# Mutating a minibinder against a YokE-like PH domain

The target is a YokE-like PH domain-containing protein from Coriobacteriaceae.

Target sequence: MEEKPIFIAPTAQPGEVRLYGNRIEIDRRGLIGTYTRTVYLWNVAFLGYSGGKGLDIVAPNHTSTGLELKRKDDARALVDRLNELIGR

Starting binder: SEEEEDKDIDDFFRLNFGVEDPEDLRRARAVIKDLLEMDARGEKYGHEDVERLARKHGMSDVFDRIARRKRMTREAIVAGVLHHAIKLAKKR

Modelled complex:
Amino acid sequence: MEEKPIFIAPTAQPGEVRLYGNRIEIDRRGLIGTYTRTVYLWNVAFLGYSGGKGLDIVAPNHTSTGLELKRKDDARALVDRLNELIGR
Amino acid sequence: SEEEEDKDIDDFFRLNFGVEDPEDLRRARAVIKDLLEMDARGEKYGHEDVERLARKHGMSDVFDRIARRKRMTREAIVAGVLHHAIKLAKKR
């Protein structure tokens, strides 16, 4: 049975970001192909809107993963949705 | 410039935490600028320093209001503030 994302939106590069109950999946382009980067929610201290369509996913050790969405409204929605989930 | 830095700080708090009150933005700038001064002195700084500086500048109650309004933990708010200070320190 396939899990459905709570939130899904296209990234600026071809691909999408998918939010699940325990993780964020981000489609990425590598040197020779595409892959999915997974960030588990217990490793997210903060997800912030960095302006434009850019987001920073910040770990408790203050390292971050950058993410750019295709649409500004999707970036705002993802930030709001994730911060609500983490705050629970 | 200092004006550009102030706008950057205001935009960060407005965009991520919904802070609109000019006095609360002034408090936010004071916290960030003190963190930047610690960085300039080569001092280590972390979550406890953000909390201490929030108390110093009257920002602690603002963090509580943000937590309720945005449904964020205080820890997440502090992490975001620290992250932004680190980013600004690298730009200097």

All structures and outcomes below are computed predictions that have not been checked by measurement.

## Round 1: Leu15Thr and Ala76Ile

Binder Leu15, in helix 1, grazes target Tyr49 and Gly51. Binder Ala76, in helix 5, grazes target Ala45 and Phe46. Is the Leu15Thr/Ala76Ile variant predicted to bind more poorly than the start?

Prediction: Yes, far more poorly. No reliable binding position emerges, so contacts cannot explain why. The start remains the working design.

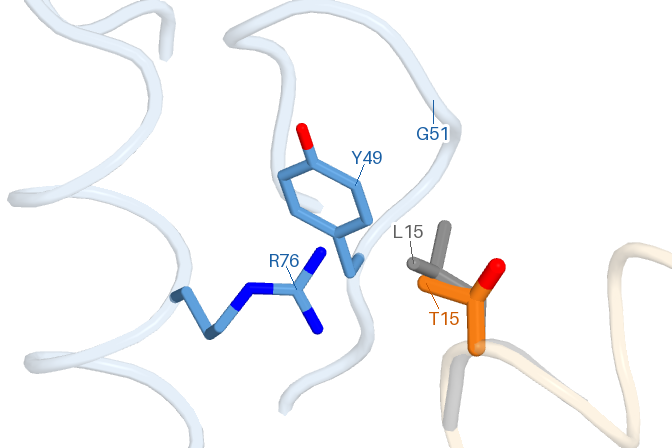
Leu15Thr (old side chain gray, new orange) overlaid on the earlier pose, with target Tyr49, Gly51 and Arg76 in blue. Each close-up shows one of several predicted models, with close polar atoms joined by dashes; the discussion ignores those that don't recur across predictions.

## Round 2: Leu15Ile and Lys87Arg

Binder Leu15 lightly touches the target's Tyr49 loop, while binder Lys87, in helix 5, forms a salt bridge with target Asp56. Is modelled binding lower or higher after Leu15Ile and Lys87Arg?

Prediction: Much lower, with no dependable placement. Both mutations preserve chemical character, so side-chain shape may matter.

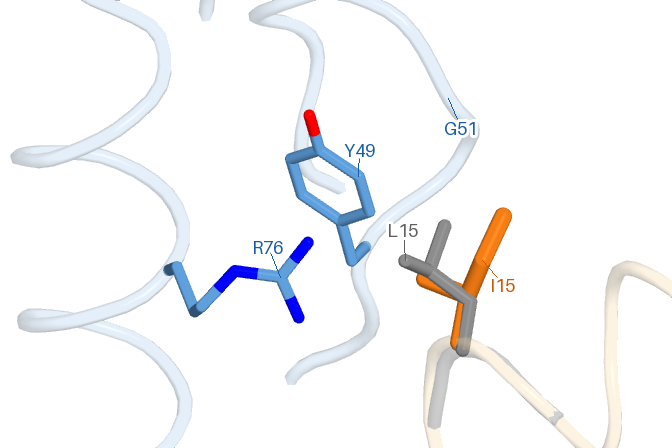
Leu15Ile overlaid on the earlier pose, near target Tyr49, Gly51 and Arg76.

## Round 3: Leu15Phe and Arg71Gly

Binder Leu15 skims target Tyr49 and Gly51, and the binder's loop residue Arg71 skims target Asn83 and Gly87. Gain, loss or no change from Leu15Phe and Arg71Gly?

Prediction: A large loss. The complex is too uncertain to implicate either the larger ring or the flexible glycine.

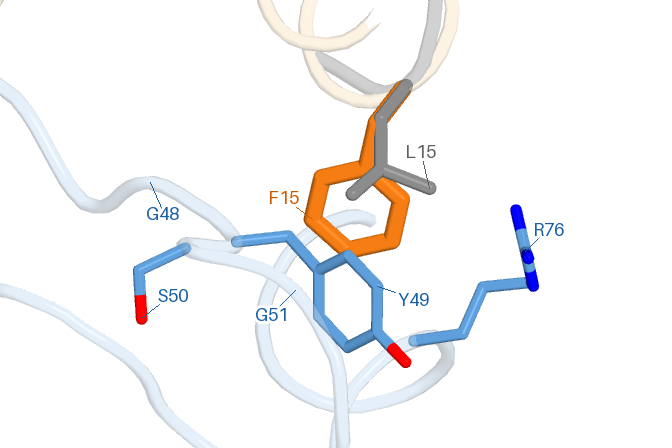
Leu15Phe overlaid on the earlier pose, beside target Gly48 through Gly51 and Arg76.

## Round 4: Asn16Thr and Ala79Tyr

In helix 1, binder Asn16 lies against target Phe46, Gly48 and Tyr49, hydrogen-bonding to the Tyr49 backbone. In helix 5, binder Ala79 rests on target Ala45. Is the Asn16Thr/Ala79Tyr variant predicted to bind more poorly than the working design?

Prediction: No, far better, and it becomes the working design. Thr16 keeps the backbone bond, while Tyr79 meets target Val58 and His62 and hydrogen-bonds to the His62 backbone. The binder shifts, bringing its Asp8, Asp11 and Leu15 onto target Ser50. Its Phe12 and Phe17 leave target Phe46, and its Leu82 leaves target His62. Tyrosine's reach plausibly anchors this arrangement, though neither mutation is tested alone.

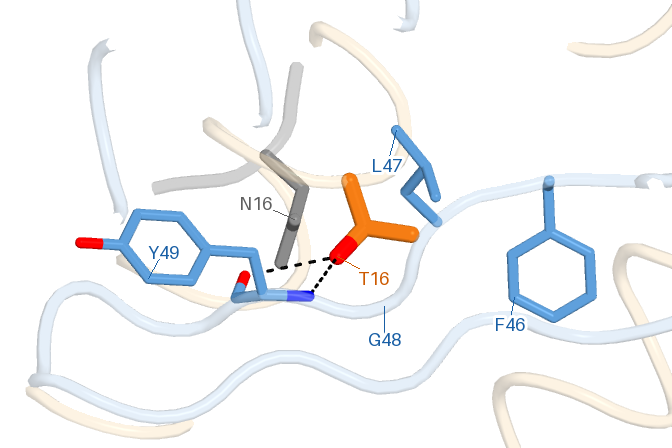
Asn16Thr beside target Phe46, Leu47, Gly48 and Tyr49.

## Round 5: Asp11Tyr and Met72Ile

Binder Asp11, in helix 1, contacts target Ser50, and binder Met72, in a loop, leans on target Phe46. Is modelled binding lower or higher after Asp11Tyr and Met72Ile?

Prediction: Much lower. Both replacements keep those partners, and binder Phe17 regains target Phe46, so the contacts leave the drop unexplained.

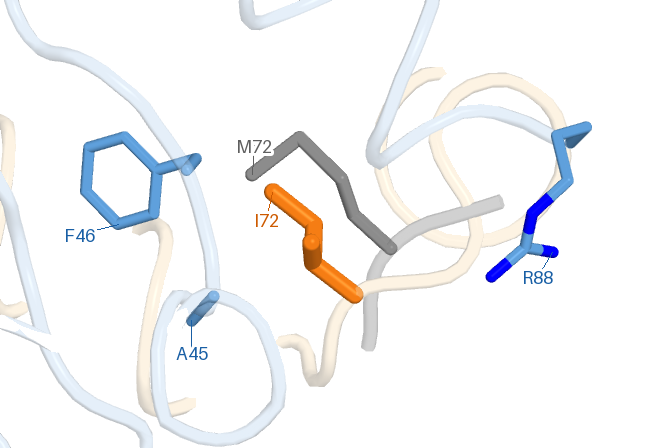
Met72Ile with target Ala45, Phe46 and Arg88.

## Round 6: Arg71Asp and Ala76Tyr

Binder Arg71 now brushes target Gly87 and Arg88, and binder Ala76 sits against target Phe46. Gain, loss or no change from Arg71Asp and Ala76Tyr?

Prediction: A large loss, without a credible docked arrangement. Tyrosine may crowd target Phe46, although the charge reversal could also contribute.

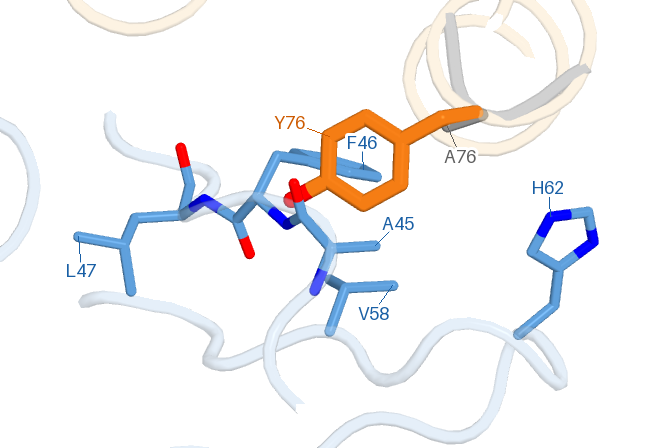
Ala76Tyr overlaid on the earlier pose, near target Phe46, Val58 and His62.

## Round 7: Asp8Glu, Asp11Glu and Arg71Lys

In binder helix 1, Asp8 hydrogen-bonds to target Ser50 and Asp11 rests against it. Binder Arg71 grazes target Gly87 and Arg88. Is the Asp8Glu/Asp11Glu/Arg71Lys variant expected to bind more poorly than the working design?

Prediction: Yes, far more poorly. Glu11 and Lys71 keep their contacts and binder His83 settles against target Asp56, but Glu8 loses the hydrogen bond. With charges unchanged, glutamate may simply be too long there.

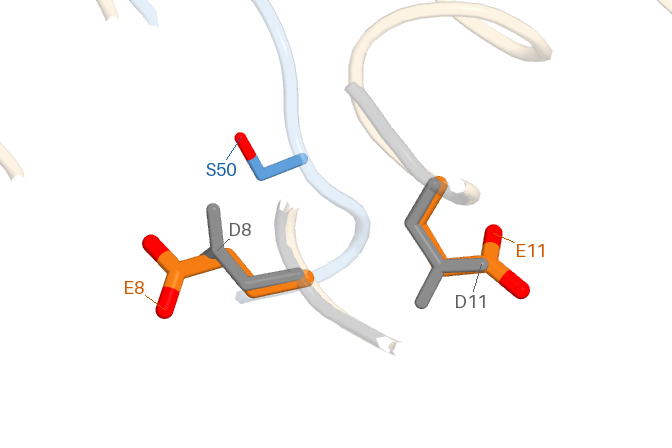
Asp8Glu and Asp11Glu beside target Ser50.

## Round 8: Leu15Asn, Arg71Gly and Tyr79Ala

Binder Leu15 now nestles against target Tyr49, Ser50 and Arg76. Binder Arg71 brushes the target's last residues, and binder Tyr79 engages target Val58 and His62. Is modelled binding lower or higher after Leu15Asn, Arg71Gly and Tyr79Ala?

Prediction: Much lower, and the binder's placement is uncertain. Removing nonpolar surface from both contacting helices is a likely cause.

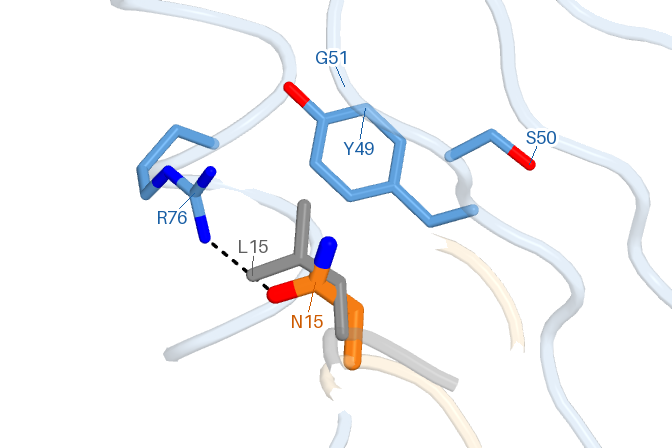
Leu15Asn with target Tyr49, Ser50, Gly51 and Arg76.

## Round 9: Thr16Asn, Tyr79Val and His83Tyr

Binder Thr16 and Tyr79 bond to the target backbone at Tyr49 and His62, respectively. Binder His83, in helix 5, skims target Asp56 and Ser64. Gain, loss or no change from Thr16Asn, Tyr79Val and His83Tyr?

Prediction: A large loss. Asn16 keeps its backbone bond, and Tyr83 contacts target Phe46 and Val58 and hydrogen-bonds to target Asp56. However, Val79 sits on target Ala45, and the binder shifts back toward its starting contacts, releasing target Ser50. This suggests that new local contacts cannot make up for a less favorable overall arrangement.

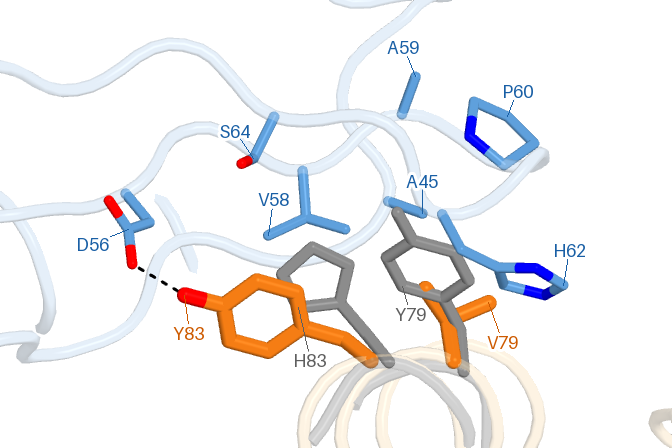
Tyr79Val and His83Tyr, with the old binder overlaid on the new pose, near target Ala45, Asp56, Val58 and His62.

## Round 10: Leu15Ile, Glu75Val and Lys87Phe

Binder Leu15 contacts target Tyr49, Ser50 and Arg76. In binder helix 5, Glu75 grazes target His62 and Lys87 pairs with target Asp56. Is the Leu15Ile/Glu75Val/Lys87Phe variant predicted to bind more poorly than the working design?

Prediction: Yes, far more poorly, with no trustworthy complex. Phenylalanine cannot form the salt bridge, which may be part of the cost.

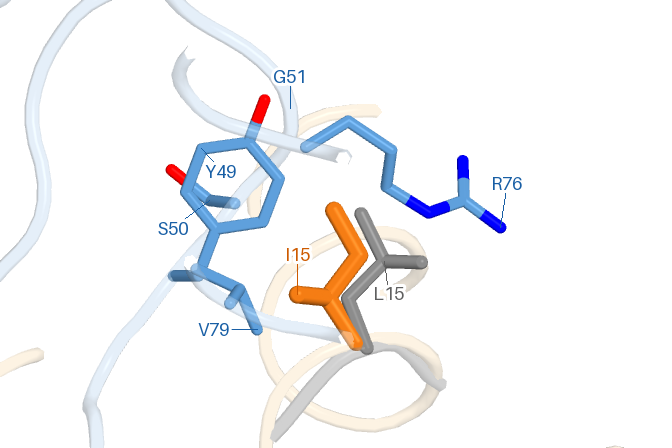
Leu15Ile overlaid on the earlier pose, near target Tyr49, Ser50, Arg76 and Val79.

## Round 11: Asp8Arg and Lys70Tyr

Binder Asp8 hydrogen-bonds to target Ser50, and binder Lys70, in helix 4, lies against target Arg88. Is modelled binding lower or higher after Asp8Arg and Lys70Tyr?

Prediction: Much lower, with the docking unresolved. Arginine's side chain cannot accept a hydrogen bond as aspartate's does, which is one possible reason.

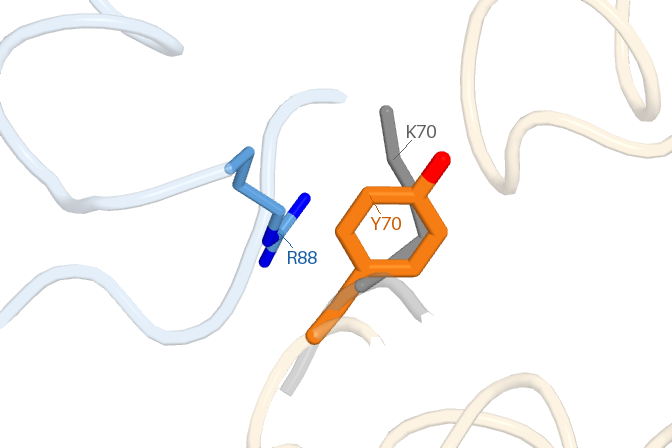
Lys70Tyr beside target Arg88.

## Round 12: Tyr79Phe and Lys87Arg

Binder Tyr79 bonds to the backbone of target His62, and binder Lys87 pairs with target Asp56. Gain, loss or no change from Tyr79Phe and Lys87Arg?

Prediction: A loss. Arg87 keeps the salt bridge and Phe79 contacts target Phe46, Val58 and His62. The backbone bond disappears, as does binder Asp8's bond to target Ser50. The missing hydroxyl probably matters, though its effect is not isolated.

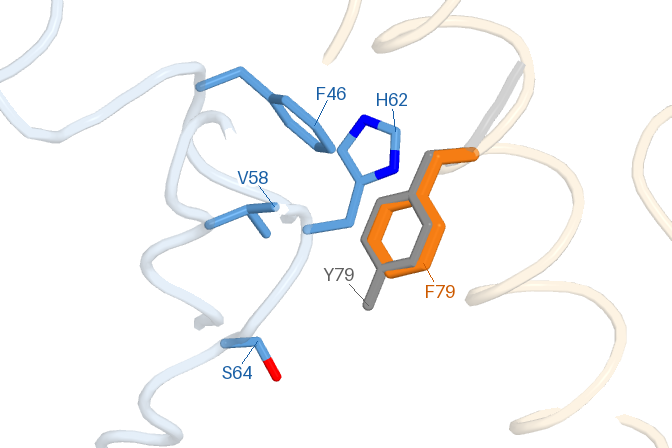
Tyr79Phe among target Phe46, Val58, His62 and Ser64.

## Round 13: Asp11Asn, Ala76Ser and His84Thr

Binder Asp11 rests on target Ser50, which binder His84, in helix 5, only brushes. Binder Ala76 meets target Phe46. Is the Asp11Asn/Ala76Ser/His84Thr variant expected to bind more poorly than the working design?

Prediction: Yes, more poorly. Asn11 bonds to target Ser50's backbone, Ser76 stays on target Phe46, and Thr84 makes no lasting contact. Binder Glu75 and His83 engage target His62 and Asp56, respectively. Losing binder Asp8's hydrogen bond and binder Thr16's contact with target Gly48 may outweigh these additions.

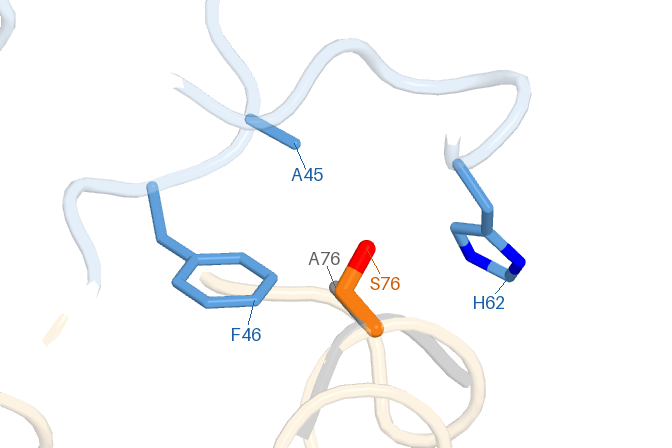
Ala76Ser with target Ala45, Phe46 and His62.

## Round 14: Leu15Met, Arg71Lys and His83Tyr

Binder Leu15 sits against target Tyr49, Ser50 and Arg76. Binder Arg71 skims the target's last residues, and binder His83 skims target Asp56 and Ser64. Is modelled binding lower or higher after Leu15Met, Arg71Lys and His83Tyr?

Prediction: Much lower. Without a reliable complex, the cause remains open.

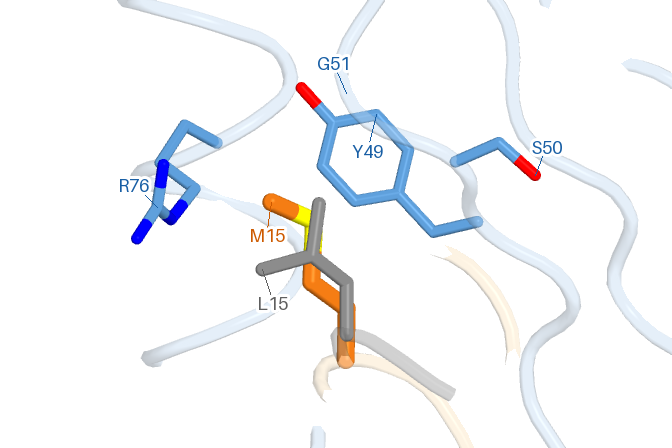
Leu15Met with target Tyr49, Ser50, Gly51 and Arg76.

## Round 15: Leu15Phe, Glu75Pro and Ala76Asp

Binder Leu15 contacts target Tyr49, Ser50 and Arg76. In binder helix 5, Glu75 grazes target His62 and Ala76 meets target Phe46. Gain, loss or no change from Leu15Phe, Glu75Pro and Ala76Asp?

Prediction: A large gain, and all three enter the working design. Phe15 keeps leucine's partners and adds target Gly51. Asp76 retains target Phe46 and hydrogen-bonds to target His62, which Pro75 only brushes. Broader packing, the new bond and proline stiffening the helix's beginning could each help. Leu15Phe also appears in round 3's loss, so its value may depend on the pose or the accompanying mutations.

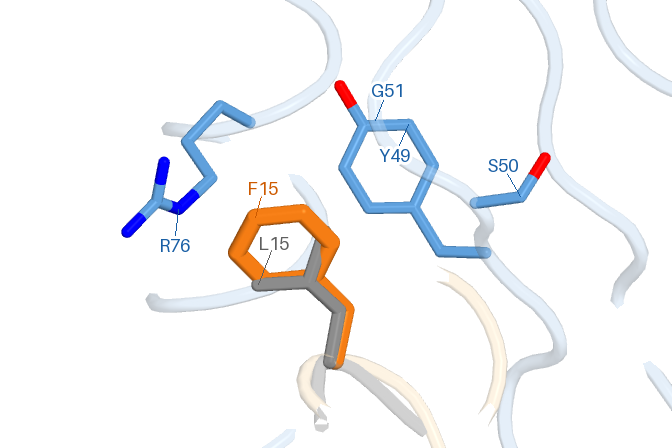
Leu15Phe with target Tyr49, Ser50, Gly51 and Arg76.

## Round 16: Tyr79Leu and His83Asn

Binder Tyr79 lies against target Phe46, Val58 and His62, bonding to the His62 backbone. Binder His83 grazes target Asp56 and Ser64. Is the Tyr79Leu/His83Asn variant predicted to bind more poorly than the working design?

Prediction: Yes, far more poorly. Leu79 retains only packing against target His62, and Asn83 has no steady partner. Binder Lys70 gains packing against target Arg88, but binder Asp8 loses its hydrogen bond. Leucine probably cannot replace tyrosine's ring and hydroxyl.

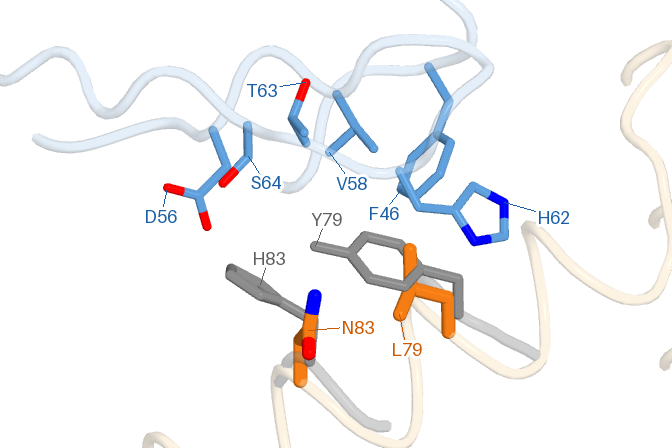
Tyr79Leu and His83Asn near target Phe46, Asp56, Val58 and His62.

## What this target wants from a binder

The best predicted design comes from round 15. It carries Leu15Phe, Asn16Thr, Glu75Pro, Ala76Asp and Ala79Tyr, has a confidently modelled interface, and is expected to bind far better than the start.

Final binder: SEEEEDKDIDDFFRFTFGVEDPEDLRRARAVIKDLLEMDARGEKYGHEDVERLARKHGMSDVFDRIARRKRMTRPDIVYGVLHHAIKLAKKR

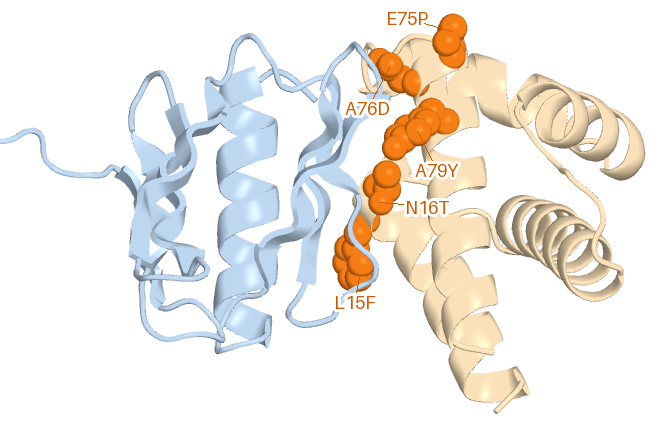
The final complex, with the target pale blue, the binder pale orange and mutated side chains as orange spheres.

On binder helix 1, the predictions favor aromatic Phe15 across the target's Tyr49–Gly51 loop, small polar Thr16 bonding to that loop's backbone, and short Asp8 and Asp11 at target Ser50. On binder helix 5, they favor Tyr79, whose ring covers target Phe46, Val58 and His62 while its hydroxyl reaches the backbone. They also favor Pro75 with Asp76 near target His62, and positive Lys87 opposite target Asp56. Binder Met72 adds nonpolar contact with target Phe46, and binder Lys70 bonds to target Arg88's backbone.

The predictions disfavor replacing binder Tyr79, lengthening Asp8, putting bulky residues at position 76, or putting polar or beta-branched ones at position 15. Because every round combines mutations, these preferences for individual positions remain inferences.